Substitutions in a nanobody against an Asgard SCP2 domain-containing protein

The target was an SCP2 domain-containing protein from the Asgard group, possibly one domain of it. Everything said here about structure and binding comes from computational prediction, with nothing measured.

Target sequence: MIASKLYNFLEGYFPNNPGLMNFLKPGAMWEYIIKSPNLDGEQSQTVLTFHLLKQSDDSLEMVEGPAPAKPDLILYFTEKAILNIITGSPPAEQYYDLYRKIMTHPTEDMDIDYKINKSRLKLWRKGYRLWSKIYKFSHIRR

Starting nanobody: QVQLVESGGGLVQPGRSLRLSCAASGYDVSDGRTAWYRQAPGKQRELVASIRGGGYIQYADSVKGRFTISRDNGKNTVYLQMNSLKPEDTAVYYCNVLIREYWGQGTQVTVSS

Residues are numbered sequentially along each chain, without an antibody scheme. In the starting model, the binder's CDR3 lay across target strands bearing Lys35, Tyr76 and Asp111 to Lys115. Arg33 in CDR1 and Arg52 in CDR2 paired with target aspartates, while the binder's Tyr56 and Gln58 reached the stretch around target Pro106. This design was the first baseline, the best so far against which each mutant was compared.

Q58W/L98M changed Gln58, which packed on target Pro106 and hydrogen-bonded to its backbone, and CDR3 Leu98, which packed on target Tyr76 and Asp113 to Lys115. The pair was predicted to make the nanobody bind much worse. No reliable pose emerged, so neither substitution could be singled out.

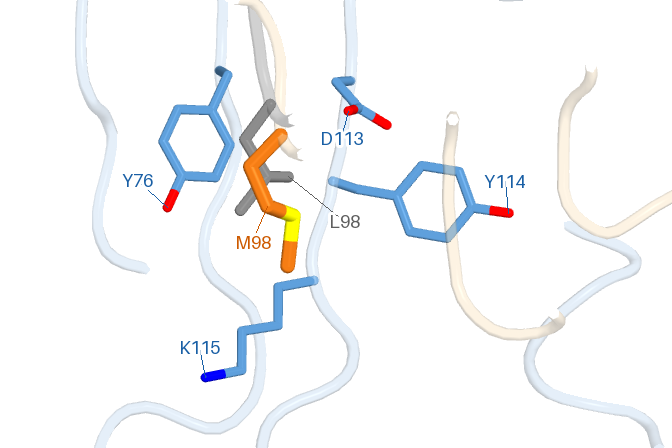
L98M near target Tyr76, Asp113, Tyr114 and Lys115, with the old side chain gray, the new one orange and target residues blue. Dashes in these pictures mark polar contacts in a single prediction; some don't hold up in repeat predictions, and the text doesn't count them.

Y27D/Y102R replaced a CDR1 tyrosine that grazed target Asp113 and a CDR3 tyrosine that grazed target Tyr76. Predicted binding was severely impaired. The mutant could not be placed with confidence, and such slight original contacts did not explain the loss.

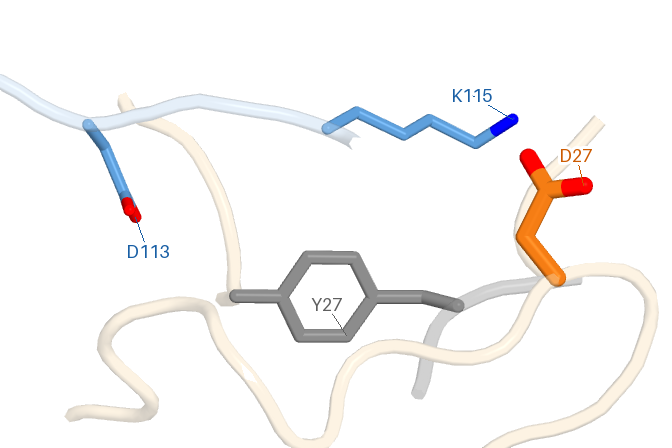
Y27D, laid onto the baseline pose, near target Asp113 and Lys115.

R52L removed an arginine that formed salt bridges with target Asp111 and Asp113 and hydrogen bonds to the Met103 and Ile112 backbones. It was judged likely to be highly detrimental to binding. Leucine kept only the packing on Met103, the pose shifted, and the binder's Tyr56 and Gln58 lost their hydrogen bonds. Leucine apparently offered too little in exchange for that polar network.

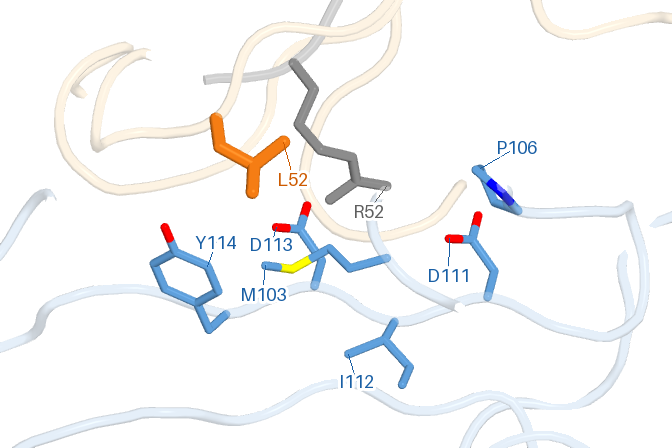
R52L among target Met103, Pro106 and Asp111 to Tyr114.

R33K/I99L altered Arg33, which paired with target Asp111, and CDR3 Ile99, which packed on target Lys35, Tyr76 to Thr78 and Asp111 to Asp113. Relative to the baseline, the model indicated better binding, and both were kept. Lys33 preserved the salt bridge. Leu99 gave up Thr78 but added a backbone hydrogen bond to target Ser44, and the binder's Asp31 reached target Ile116 and His139. The pair may have seated the loops better while conserving charge and hydrophobicity.

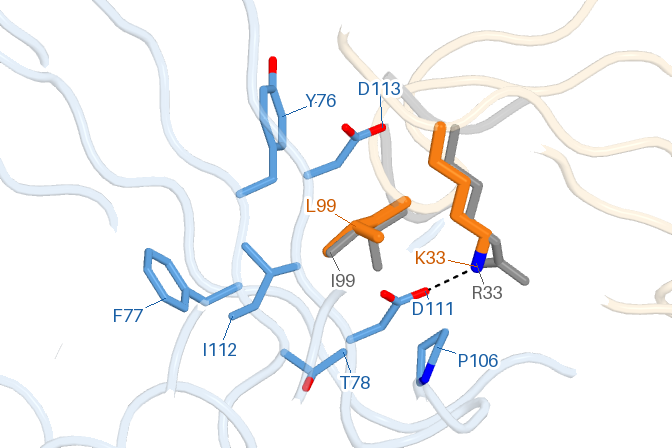
I99L and R33K near target Tyr76 to Thr78, Pro106 and Asp111 to Asp113.

Q58L/E101Q changed Gln58, still bonded to target Pro106, and CDR3 Glu101, which formed a salt bridge with target Lys35. This mutant was predicted to bind far more loosely. Leu58 packed on Pro106 without a hydrogen bond, and neutral Gln101 only brushed Lys35 and Tyr76. Losing the charge pair was a plausible cause, though it was not tested alone.

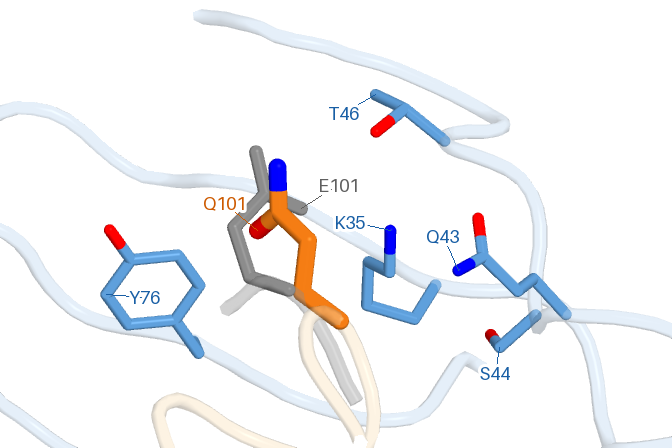
E101Q near target Lys35, Gln43, Ser44, Thr46 and Tyr76.

V97T/L99P altered CDR3 Val97, which hardly met target Asp113, and Leu99, which packed across the target strands. In silico, it looked like a major downgrade, with no dependable pose. Proline restricts the backbone and lacks an amide hydrogen, so it may have distorted CDR3.

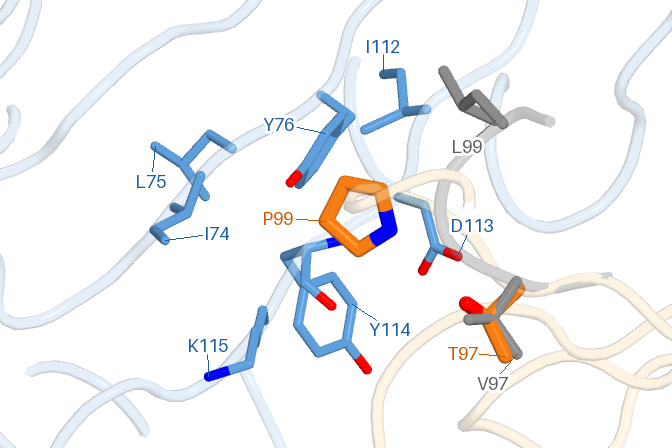
L99P and V97T, laid onto the baseline pose, near target Ile74 to Tyr76 and Ile112 to Lys115.

G54E added a side chain at a CDR2 position with no steady target contact. It was predicted to make the nanobody bind better and entered the baseline. Glu54 packed on target Met103 and His139 and hydrogen-bonded to Tyr114 and His139. It probably helped by reaching surface that glycine had left unused.

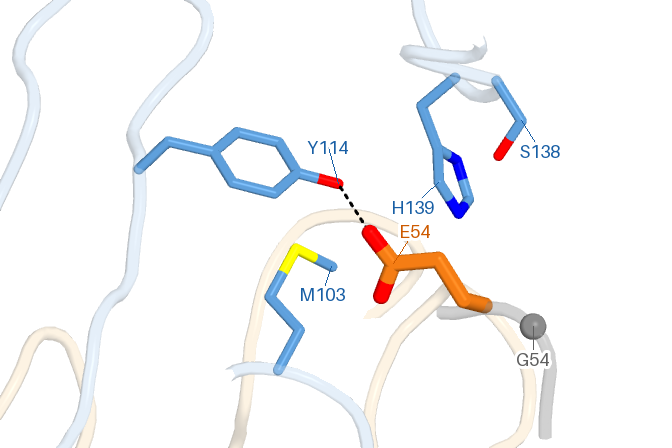
G54E near target Met103, Tyr114, Ser138 and His139.

R52F/I57T/Q58I changed three CDR2 residues. Arg52 still bonded to target Met103, Asp111 and Ile112, Ile57 had no steady contact, and Gln58 packed on target Pro106. Predicted binding improved, and all three were carried forward. In a shifted pose, Phe52 packed on target Met103 and His139, Ile58 packed on Thr104, and Thr57 stayed clear. The binder's Asp31 and Lys33 gained hydrogen bonds to the backbones of target Ile116 and Ile112, respectively. An aromatic ring may have filled the site better than leucine had, but the accompanying substitutions, including the earlier ones, could also explain the difference.

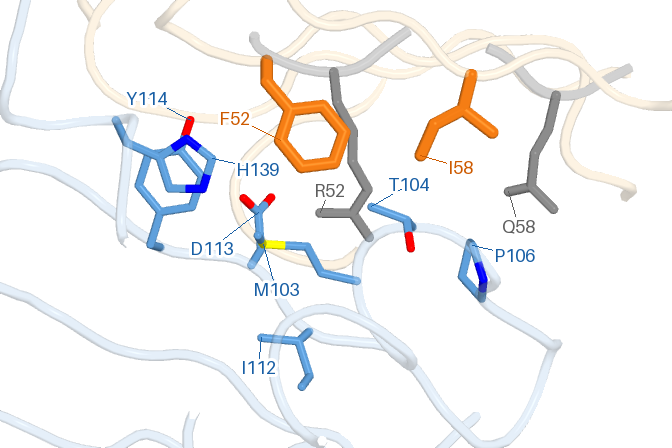
R52F and Q58I near target Met103, Thr104, Pro106, Ile112 to Tyr114 and His139.

Y27G/E54M replaced Tyr27, now packed on target Lys115, and Glu54, now hydrogen-bonded to target Ser138 and His139. It was expected to be strongly detrimental relative to the baseline. Gly27 made no lasting contact, and Met54 packed on target His139 and Arg142 without hydrogen bonds. Either loss could have contributed.

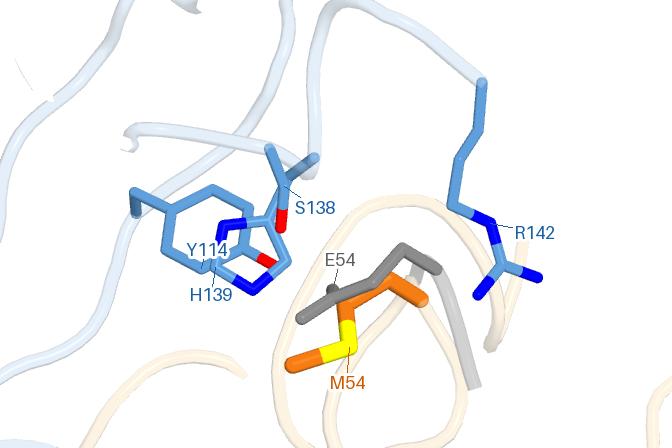
E54M near target Tyr114, Ser138, His139 and Arg142.

L99W enlarged the leucine packed on target Tyr76, Phe77, Asp111 and Ile112. Relative to the baseline, it was predicted to bind much worse. Tryptophan touched more of the target, but the binder's Lys33 and Leu98 both lost backbone hydrogen bonds to target Asp113. The bulky ring seemed to push its neighbors off the strand.

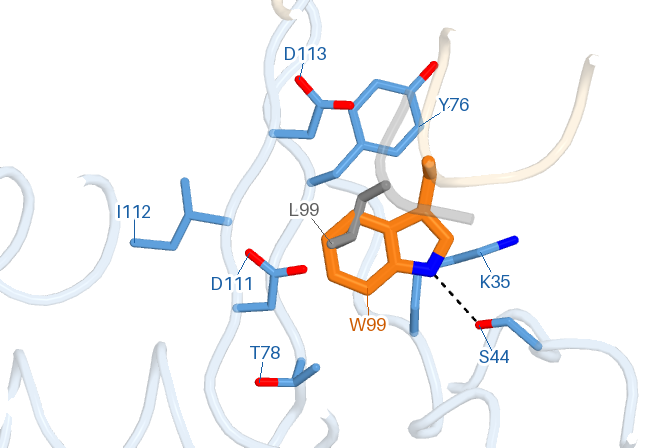
L99W among target Lys35, Ser44, Tyr76, Thr78 and Asp111 to Asp113.

D31E/E54T/L99W combined that substitution with changes to Glu54, bonded to target Ser138 and His139, and CDR1 Asp31, which held target Ile116 and paired with Arg120. The computed binding was far looser. Glu31 switched to target Lys115, Thr54 moved to Tyr114, and the binder's Leu98 again lost its bond to Asp113. Since tryptophan had been costly alone, the other two could not be judged.

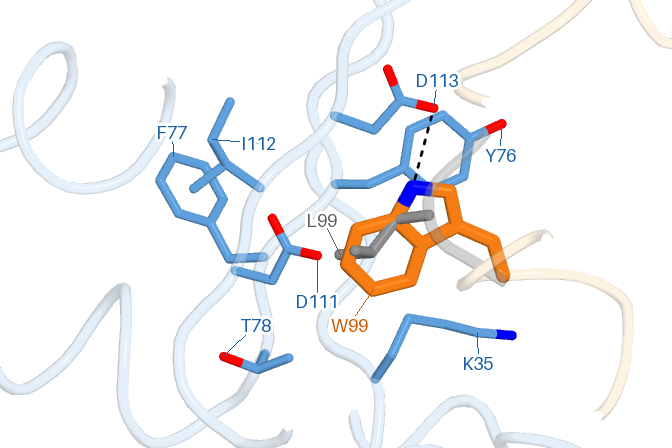
L99W near target Lys35, Tyr76 to Thr78 and Asp111 to Asp113.

D31F changed only Asp31, with its backbone hydrogen bond to target Ile116 and salt bridge to Arg120. In silico, it came out as a steep downgrade. Phenylalanine still packed on Ile116 but lost both polar links, suggesting that a small acid suited this basic spot better than a ring.

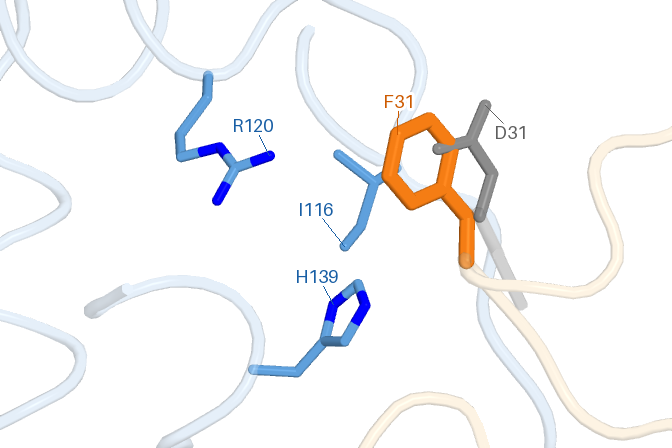
D31F near target Ile116, Arg120 and His139.

Y27R/K33I replaced Tyr27, on target Lys115, and Lys33, which bonded to target Asp111, Ile112 and Asp113. The pair was predicted to make binding much worse. Arg27 gained a salt bridge to Asp113, but Ile33, though packed on Met103, Asp113 and Tyr114, lost the bonds to Asp111 and Ile112. The new charge pair apparently could not compensate.

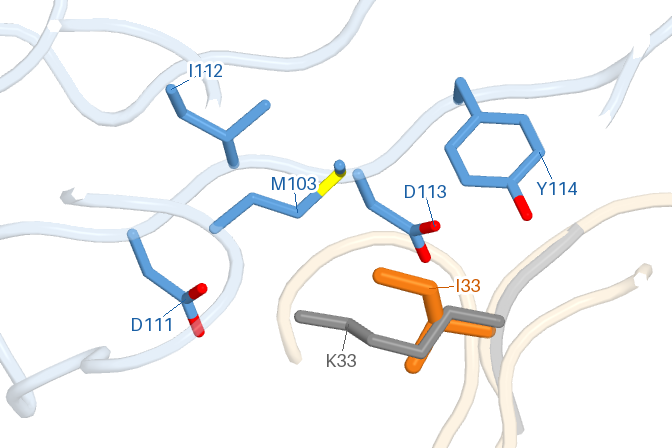
K33I near target Met103 and Asp111 to Tyr114.

K33R/L99I restored the starting residues at two positions facing target Asp111 to Asp113. Predicted binding was greatly impaired. Ile99 packed much as leucine had, while Arg33 paired with both aspartates but lacked lysine's hydrogen bond to the Ile112 backbone. These modest differences hardly explained so large a drop, but the result again favored Lys33 and Leu99 as a pair.

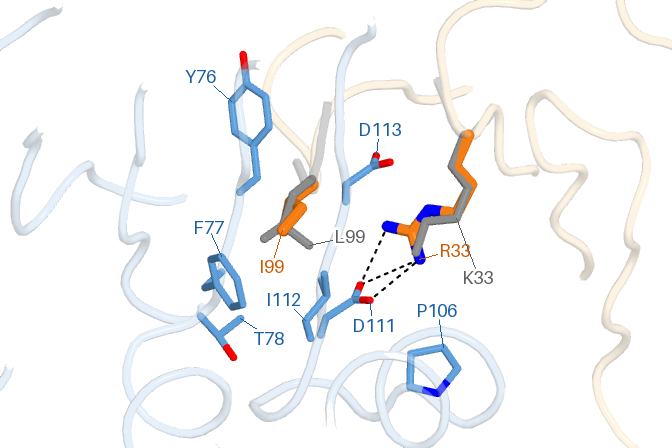
L99I and K33R near target Tyr76 to Thr78, Pro106 and Asp111 to Asp113.

G55N/Y56T changed CDR2 Gly55, which had no steady contact, and Tyr56, which packed on target Thr104. It was judged likely to benefit binding, and both were kept. Asn55 stayed off the target and Thr56 only skimmed Ser138. The binder's Phe52 gained packing on target Tyr114, while Glu54 lost its bonds to Ser138 and His139. The contacts gave no clear reason for the gain.

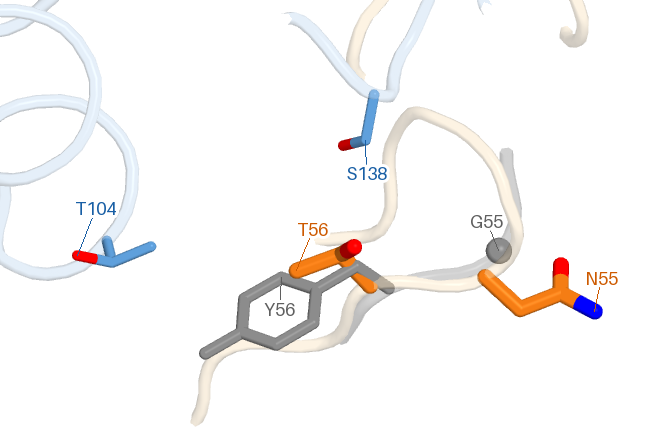
Y56T and G55N near target Thr104 and Ser138.

That mutant was the best overall. It carried R33K/R52F/G54E/G55N/Y56T/I57T/Q58I/I99L, had a confidently modelled interface, and was predicted to bind far better than the starting design.

Final nanobody: QVQLVESGGGLVQPGRSLRLSCAASGYDVSDGKTAWYRQAPGKQRELVASIFGENTTIYADSVKGRFTISRDNGKNTVYLQMNSLKPEDTAVYYCNVLLREYWGQGTQVTVSS

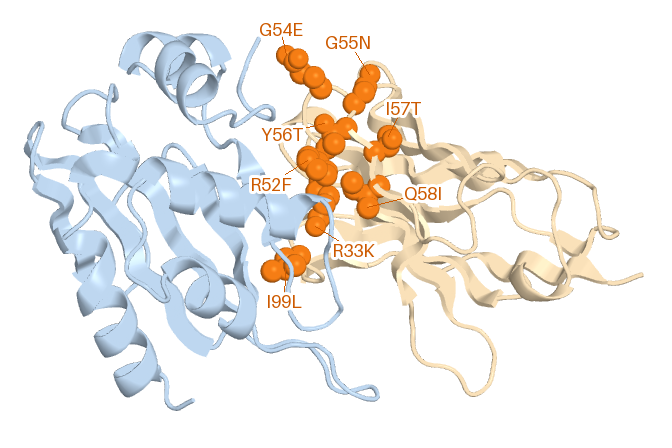
The final complex, with the target pale blue, the binder pale orange and side chains that differ from the start as orange spheres.

The predictions favored a binder that hydrogen-bonded along the target strand from Ile112 to Ile116, through positions 31, 33, 53, 98 and 99. Around it, they favored matched charges: binder Asp31 for target Arg120, Lys33 and Arg100 for Asp111, and Glu101 for Lys35. Packing came from binder Leu98 and Leu99 around target Tyr76, Phe52 on Met103 and Tyr114, Ile58 on Thr104, and Tyr27 on Lys115. Glutamate was preferred to glycine at binder position 54, although its partners varied and it ended against target Arg142. The clearest things to avoid were tryptophan at 99, phenylalanine at 31 and, in the starting design, leucine at 52. Proline at 99, loss of Tyr27 and removal of charge at 33, 54 or 101 also fared poorly, though only in combination with other substitutions.